# Fitting a nanobody to the molybdopterin synthase sulfur carrier subunit

The surface this nanobody covers spans strands rich in hydrophobic side chains, neighbouring helices and loops that bear charged ones, and a tail ending in glycines. It belongs to the molybdopterin synthase sulfur carrier subunit from Eubacteriales. All structures and outcomes here are computed predictions, plausible but untested by experiment.

Target sequence: MTVKFFAYLREKDFAGTKELTCPPAPTVRALGEALCERFGPKFRAEFFSPTGAELGEKIIVMVNGRRVEFLSGLDTPLKDSDTVQIFPVVAGG

Starting nanobody: EVQLVESGGGLVQPGRSLTLSCAASGFTLEDNESGWYRQAPGKQRELVAAIMGERIDYADSVKGRFTISRDNAKNSIYLQMNSLRPEDTALYYCALEILNTDLDYQWIVRYWGQGTQVTVSS

The two are predicted to dock like this:
């Protein structure tokens, strides 16, 4: 499974890489938990909401180019062939 | 200057319909993702519907009841909300999301409208 990080998420305080090949995770939630364990609390603060119930508001997560909000959110199932893209979001203006 | 102006909110009874409009200026909607978010009291803002090119997506909670559309000539998007329920009560925001690319450094810039209130109550 391939995970791609963009913009400031590539910095060492976050993922520290543009791309990571991960062991299979069954869902977006499981992948997120594995990434948070690997990268630490600054990454966790971006990826999950403060309660952990939802994705963080400052990111968009896509599976094969489609936003997870239109799939099953954190419960979206993943396959080994999937590409997960994690974009930071900033306010315009 | 990018501006998004929502209109069409109001107080309606359950089971009724409303149409929201969002007029954009300063940027073209056609080539970018745009859509509707809503925020109920005490909740996070949630994505409801989005349109990019010919692709349209809906949150499960509104699928079959809400319809998004875009009028490129008016640079506007619309949300037709049918069979409204008290749970649809929220401040509805238009959003424009632009993938910005600078030297292979990619992020999304999101512009918000001011919001239009929809209240569904007996």
């Amino acid at each position: 499974m391939t995970v791609k990080f963009f913009a400031y998420l590539r910095e060492k305080d976050f993922a520290g890489t543009k791309e990571l090949t991960c062991p299979p995770a069954p869902t977006v939630r499981a992948l997120g938990e594995a990434l948070c364990e690997r990268f630490g609390p600054k990454f966790r603060a971006e990826f999950f909401s403060p309660t952990g119930a939802e994705l963080g508001e400052k990111i968009i997560v896509m599976v094969n180019g489609r936003r997870v909000e239109f799939l099953s959110g954190l419960d979206t199932p993943l396959k080994d062939s999937d590409t997960v893209q994690i974009f930071p979001v900033v306010a315009g203006g | 200057e990018v501006q998004l102006v929502e209109s069409g909110g109001g107080l309606v009874q359950p089971g009724r319909s409303l149409t929201l409009s969002c007029a954009a200026s300063g940027f073209t909607l056609e080539d970018n993702e745009s859509g509707w978010y809503r925020q109920a009291p005490g909740k996070q803002r949630e994505l409801v519907a989005a349109i990019m090119g010919e692709r349209i997506d809906y949150a499960d909670s509104v699928k079959g009841r809400f319809t998004i559309s875009r009028d490129n000539a008016k640079n506007s998007i619309y949300l037709q909300m049918n069979s409204l329920r008290p749970e649809d009560t929220a401040l509805y925001y238009c959003a424009l999301e632009i993938l910005n690319t600078d030297l292979d450094y990619q992020w999304i810039v999101r512009y918000w409208g001011q919001g239009t209130q929809v209240t569904v109550s007996s």

Each round makes substitutions in the parent, the best design so far. Numbering is sequential along each chain and follows no antibody scheme. Residues belong to the binder unless marked as the target's.

## Gln106Pro/Trp107Phe

Does Gln106Pro/Trp107Phe improve predicted binding? No, it falls sharply, and no reliable complex emerges. In the parent's CDR3, Gln106 rests against target Phe6 and forms a backbone hydrogen bond with target Ala7, while Trp107 touches target Val90. Proline lacks an amide hydrogen and may disrupt this backbone pairing, though its effect is not isolated.

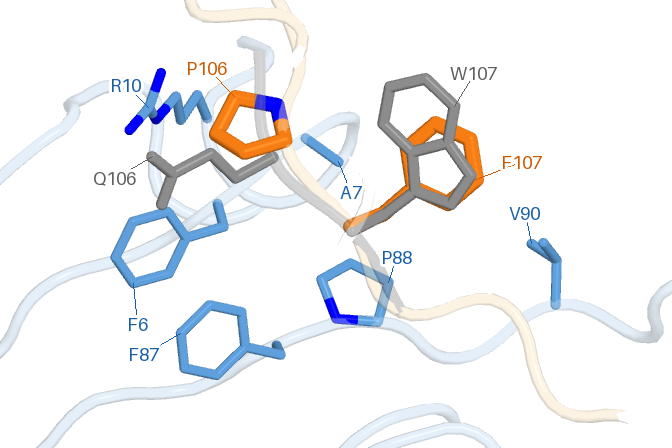
Gln106Pro/Trp107Phe, with old side chains gray, new ones orange, and target residues including Phe6, Ala7 and Val90 blue. These views use one predicted model apiece and draw its polar contacts as dashes; a bond that most other predictions lack is treated as absent in the text.

## Tyr105Lys/Gln106Ile

If the binder carried Tyr105Lys/Gln106Ile, would its modelled binding get stronger? No, it would weaken. Tyr105 lies against target Ala7 and hydrogen-bonds to the backbone of target Tyr8, whereas lysine finds no lasting partner. Ile106 reaches target Phe6 and Phe87 but loses the backbone bond. Trp107 gains contact with target Ala7, yet the added packing apparently cannot repay these losses.

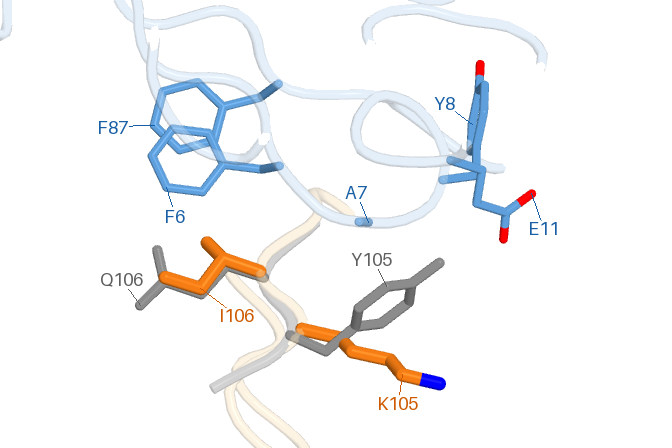
Tyr105Lys/Gln106Ile near target Phe6, Ala7, Tyr8 and Phe87.

## Arg55Gln/Ile108Val/Arg110Tyr

Is it true, as a colleague thinks, that Arg55Gln/Ile108Val/Arg110Tyr lowers predicted binding? Yes, greatly, leaving the binder's placement uncertain. Arg55 in CDR2 only grazes target Gly65. In CDR3, however, Ile108 nestles among target Ile60, Phe87 and Val89, and both it and Arg110 pair with the backbone of the target's C-terminal stretch. The CDR3 changes therefore seem the likelier cause.

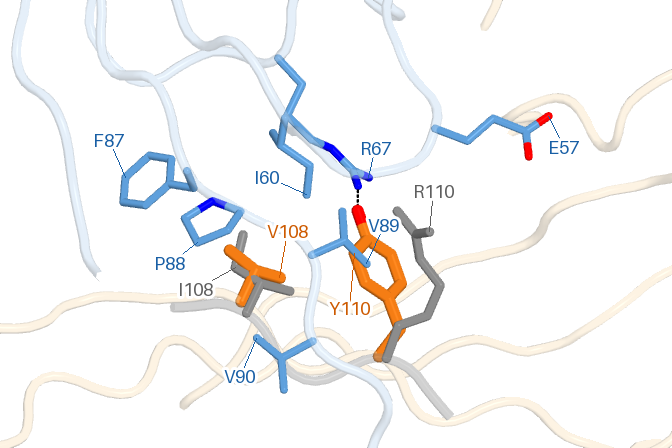
Ile108Val and Arg110Tyr beside target Ile60, Arg67, Phe87 and Val89.

## Thr28Pro/Gln106Ala/Trp107Tyr

Does Thr28Pro/Gln106Ala/Trp107Tyr make the nanobody bind better in the model? No, it is predicted to bind worse. Position 28 in CDR1 has no stable target contact either way. Ala106 trades target Phe6 and the backbone bond to target Ala7 for contact with target Phe87, while Tyr107 touches target Pro88 as well as Val90. The losses at 106 may outweigh the new packing.

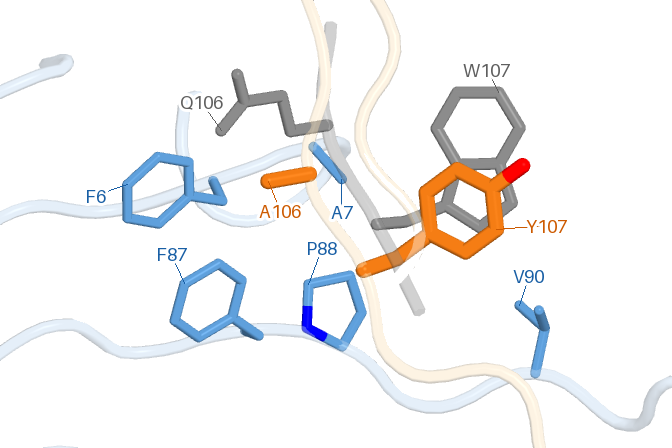
Gln106Ala and Trp107Tyr with target Phe6, Ala7, Phe87, Pro88 and Val90.

## Asp57Pro/Asp104Tyr/Tyr111Phe

Would Asp57Pro/Asp104Tyr/Tyr111Phe strengthen computed binding? No, it would weaken severely, with no dependable binding geometry. Asp57 in CDR2 forms a salt bridge with target Arg66 and leans on target Phe70. In CDR3, Asp104 makes a backbone hydrogen bond to target Arg10, and Tyr111 lies against target Gly92. Removing acids near target arginines is plausibly costly, but the substitutions cannot be judged separately.

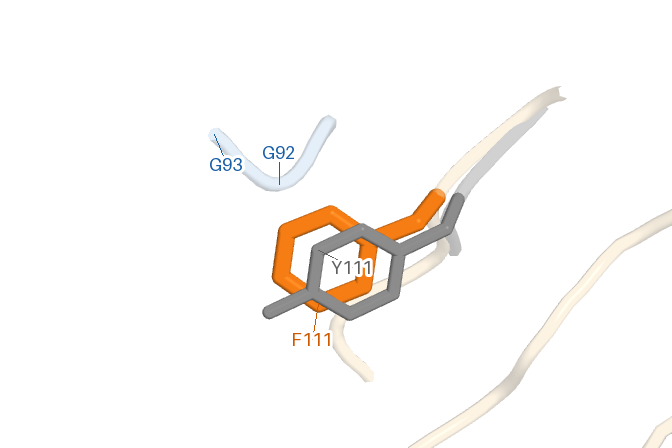
Tyr111Phe next to target Gly92 and Gly93.

## Arg110Phe

Is a colleague right to expect poorer binding from Arg110Phe? Yes, predicted binding is far poorer, and the model cannot place the binder reliably. Arg110 contacts target Val89 and makes backbone hydrogen bonds with target Val90 and Gly92. It also sits near target Arg67, so removing its charge might look helpful. Any relief is evidently outweighed, perhaps because arginine's particular shape and polar tip support the backbone pairing.

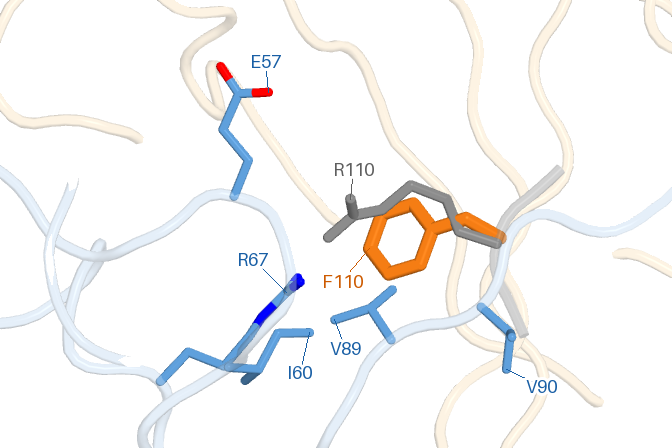
Arg110Phe among target Glu57, Ile60, Arg67, Val89 and Val90.

## Glu97Asn/Arg110Lys

Does Glu97Asn/Arg110Lys raise predicted affinity? No, it drops steeply, and the complex is poorly defined. Glu97 in CDR3 forms a salt bridge with target Arg67, which neutral asparagine cannot reproduce. Lysine keeps the charge at 110 but lacks arginine's flat guanidinium group. Either loss could matter.

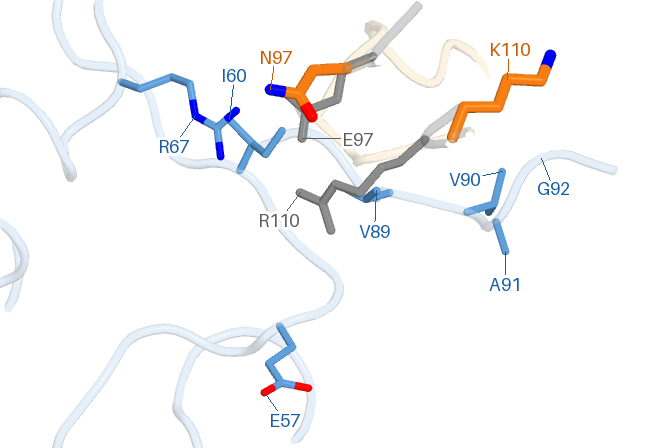
Glu97Asn/Arg110Lys laid onto the parent's pose, near target Glu57, Arg67 and Val89.

## Asn32Tyr/Leu103Gly/Gln106Pro

With Asn32Tyr/Leu103Gly/Gln106Pro, would modelled binding get stronger? No, it would be much weaker, with no trustworthy arrangement on the target. Neither Asn32 in CDR1 nor Leu103 in CDR3 holds a steady contact in the parent. Suspicion falls again on proline at 106, which restricts the backbone where it pairs with target Ala7, although this remains an inference.

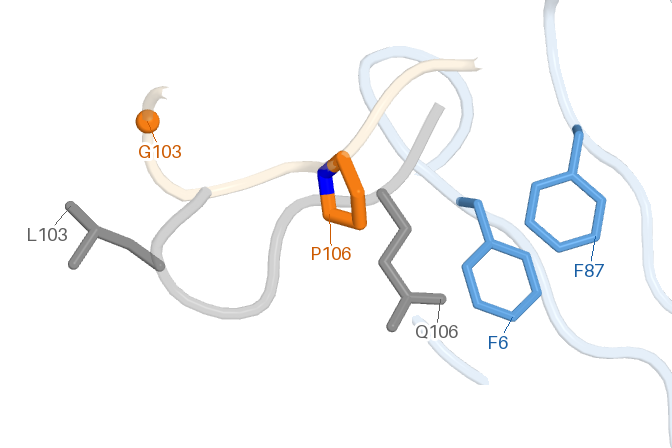
Leu103Gly and Gln106Pro with target Phe6 and Phe87.

## Arg55His/Leu99Pro

Is it true that Arg55His/Leu99Pro is predicted to bind more poorly than the parent? Yes, it is. His55 loses the faint touch on target Gly65, and Pro99 in CDR3 gives up leucine's packing against target Phe87. Elsewhere, framework Gln44 gains a hydrogen bond to the backbone of target Leu55, Gln106 reaches target Phe87, and Trp107 meets target Ala7. Losing leucine's hydrophobic cover, or constraining the loop, may cost more than these return.

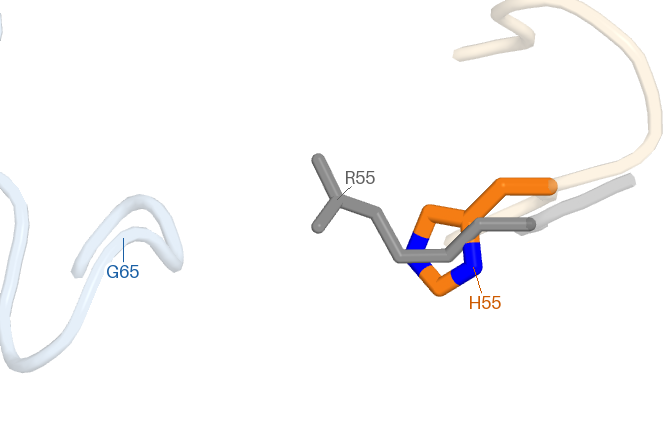
Arg55His beside target Gly65.

## Glu97Asp/Arg110Lys

Does Glu97Asp/Arg110Lys improve computed binding? No, it is far worse, and no convincing complex forms. Both charges are preserved, so charge alone seems insufficient. Aspartate may be too short for Glu97's bridge to target Arg67, or lysine may be a poor stand-in for arginine beside target Val89.

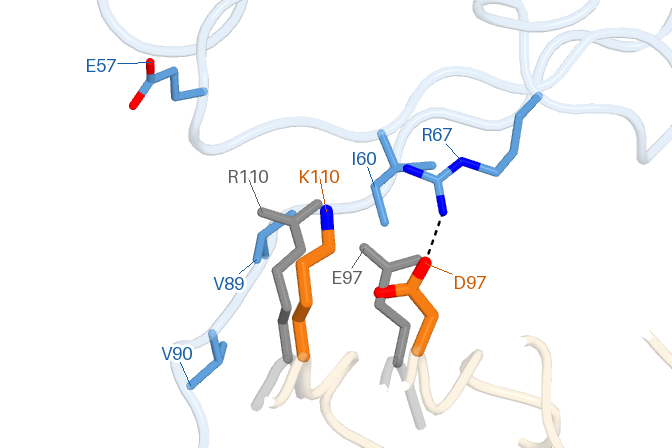
Glu97Asp/Arg110Lys near target Glu57, Arg67, Val89 and Val90.

## Glu33Asp/Tyr105Arg

If the binder carried Glu33Asp/Tyr105Arg, would predicted binding strengthen? No, it would weaken greatly, leaving the new contacts uncertain. Glu33 in CDR1 also forms a salt bridge with target Arg67, which a shorter acid may strain. Arginine at 105 replaces the ring lying against target Ala7 with a flexible, positive side chain. Either substitution could be responsible.

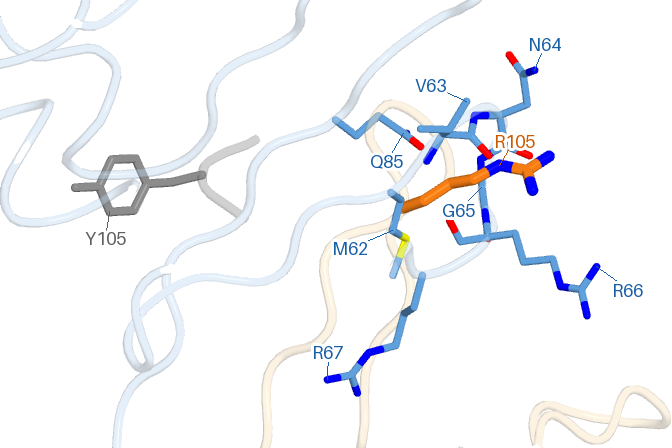
Tyr105Arg in the variant laid onto the parent's pose, with target residues including Met62, Arg66, Arg67 and Gln85.

## Ile108Trp

Is a colleague right to expect poorer binding from Ile108Trp? No, predicted binding is stronger, and this variant becomes the parent. Tryptophan keeps isoleucine's contacts with target Ile60, Phe87 and Val89 and its backbone bonds to target Pro88 and Val90, while also reaching target Met62. The broad indole ring probably covers this hydrophobic patch more fully, enough to offset Trp107 losing contact with target Val90.

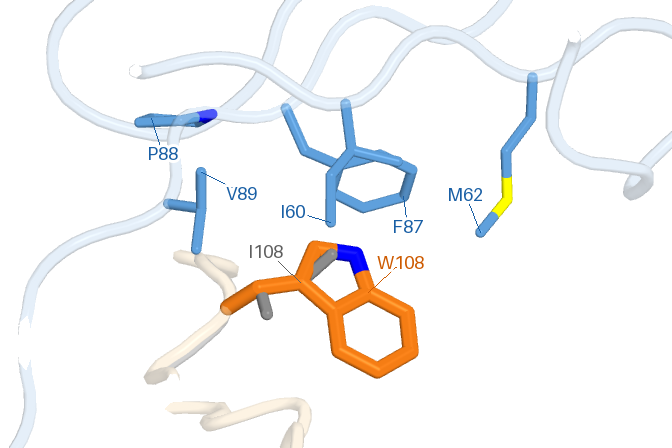
Ile108Trp against target Ile60, Met62, Phe87, Pro88 and Val89.

## Tyr105Glu/Tyr111Ala

Does Tyr105Glu/Tyr111Ala help the new parent's predicted binding? No, it falls a long way, and the binder has no well-defined position. The substitutions remove the rings that rest on target Ala7 and Gly92, respectively. Neither a charged glutamate nor a small alanine is likely to offer similar packing, though their shares of the loss are unknown.

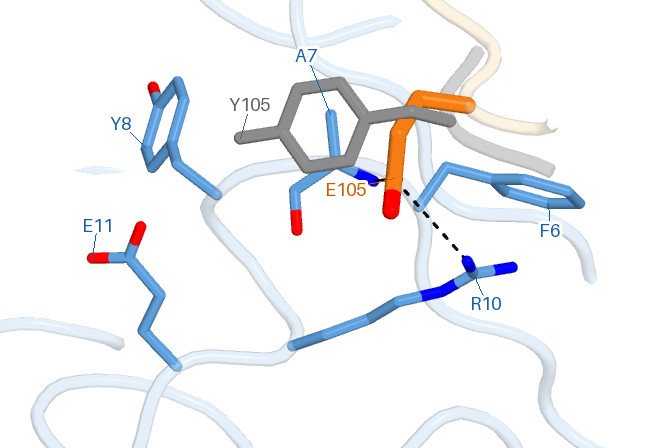
Tyr105Glu near target Ala7, Tyr8, Arg10 and Glu11.

## Thr28Pro/Asn100Val/Leu103Gly

Would Thr28Pro/Asn100Val/Leu103Gly strengthen modelled binding? Yes, it would, and all three substitutions carry forward. None of these CDR1 and CDR3 positions steadily touches the target before or after. Tyr105 shifts its hydrogen bond from the backbone of target Tyr8 to target Glu11, and Lys63 comes near the like-charged target Arg66. These contacts do not explain the gain; altered loop shape is one possibility.

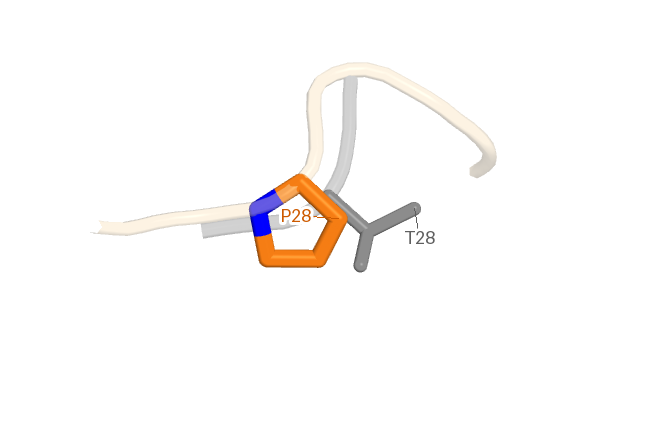
Thr28Pro, with no target residue close enough to be drawn.

## Ile56Pro/Tyr58Phe

Is it true, as a colleague thinks, that Ile56Pro/Tyr58Phe lowers predicted binding? No, it raises it, and the pair joins the parent. Position 56 has no lasting target contact in either form, and either ring at 58 merely brushes target Phe70, so the contacts offer no explanation. These CDR2 substitutions flank Asp57 and might help position it against target Arg66.

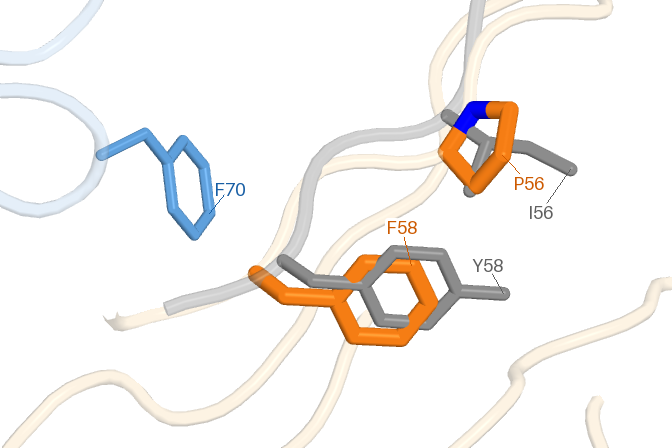
Ile56Pro/Tyr58Phe with target Phe70.

## Asp104Tyr/Arg110Leu

Does Asp104Tyr/Arg110Leu increase computed affinity? No, it decreases markedly. In this parent, Asp104 forms salt bridges with target Arg10 and Lys18 alongside its backbone hydrogen bond, whereas tyrosine only skims target Arg10. Leu110 keeps the backbone bonds to target Val90 and Gly92 and removes the like-charge pairing with target Arg67, but no longer contacts target Val89. The lost bridges and packing probably outweigh a new hydrogen bond from Gln44 to target Glu57.

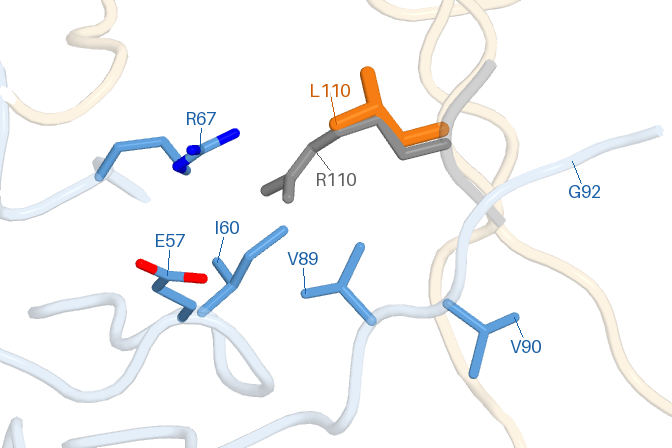
Arg110Leu near target Arg67, Val89, Val90 and Gly92.

## Phe58Lys/Trp108Thr/Tyr111Leu

If the binder carried Phe58Lys/Trp108Thr/Tyr111Leu, would predicted binding get stronger? No, it would be far weaker, without a credible bound structure. Threonine is probably too small and polar to cover target Ile60, Met62, Phe87 and Val89 as Trp108 does. The rings beside target Phe70 and Gly92 disappear too, so position 108 cannot take all the blame.

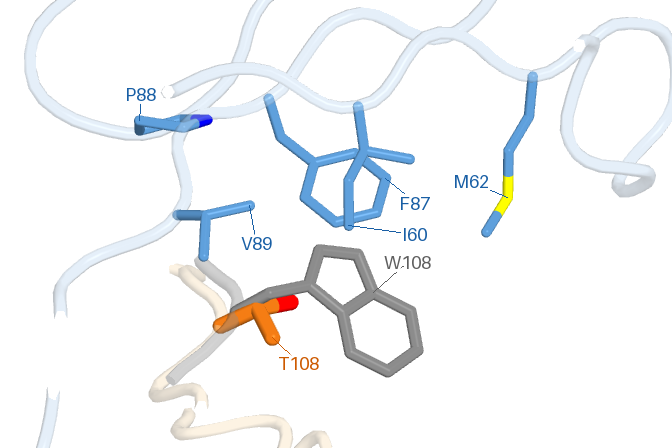
Trp108Thr facing target Ile60, Met62, Phe87 and Val89.

## What this target wants from a binder

The best design in the series carries Thr28Pro/Ile56Pro/Tyr58Phe/Asn100Val/Leu103Gly/Ile108Trp. It is predicted to bind far better than the start, with a confidently modelled interface.

Its sequence: EVQLVESGGGLVQPGRSLTLSCAASGFPLEDNESGWYRQAPGKQRELVAAIMGERPDFADSVKGRFTISRDNAKNSIYLQMNSLRPEDTALYYCALEILVTDGDYQWWVRYWGQGTQVTVSS

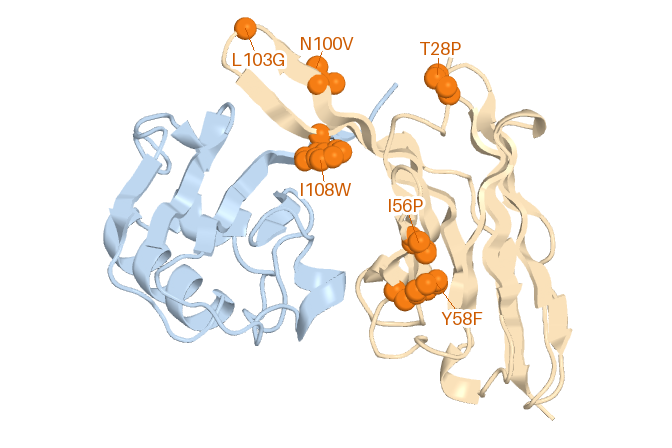
The whole final complex, with the target pale blue, the binder pale orange, and side chains that differ from the start as orange spheres.

The predictions favor a CDR3 whose backbone, at 108 and 110, pairs with target Pro88, Val90 and Gly92. Single substitutions give the clearest evidence: tryptophan outperforms isoleucine at 108, over the target's hydrophobic strands, and arginine far outperforms phenylalanine at 110. Combined substitutions suggest keeping hydrophobic Leu99, Gln106 against target Phe6, and the aromatic rings of Tyr105 and Tyr111.

Around this core, the favored designs meet basic residues with acids: Glu33 and Glu97 at target Arg67, Asp57 at target Arg66, and Asp104 at target Arg10 and Lys18. Tyr37, Gln44, Leu47 and Ala50 add contacts, but no round tests them.

The predictions argue against replacing Arg110, shortening or removing those acids, shrinking residue 108, and putting proline at contact positions 57, 99 or 106, although most of this evidence comes from grouped changes. Proline appears acceptable at 28 and 56, where the binder makes no steady contact with the target.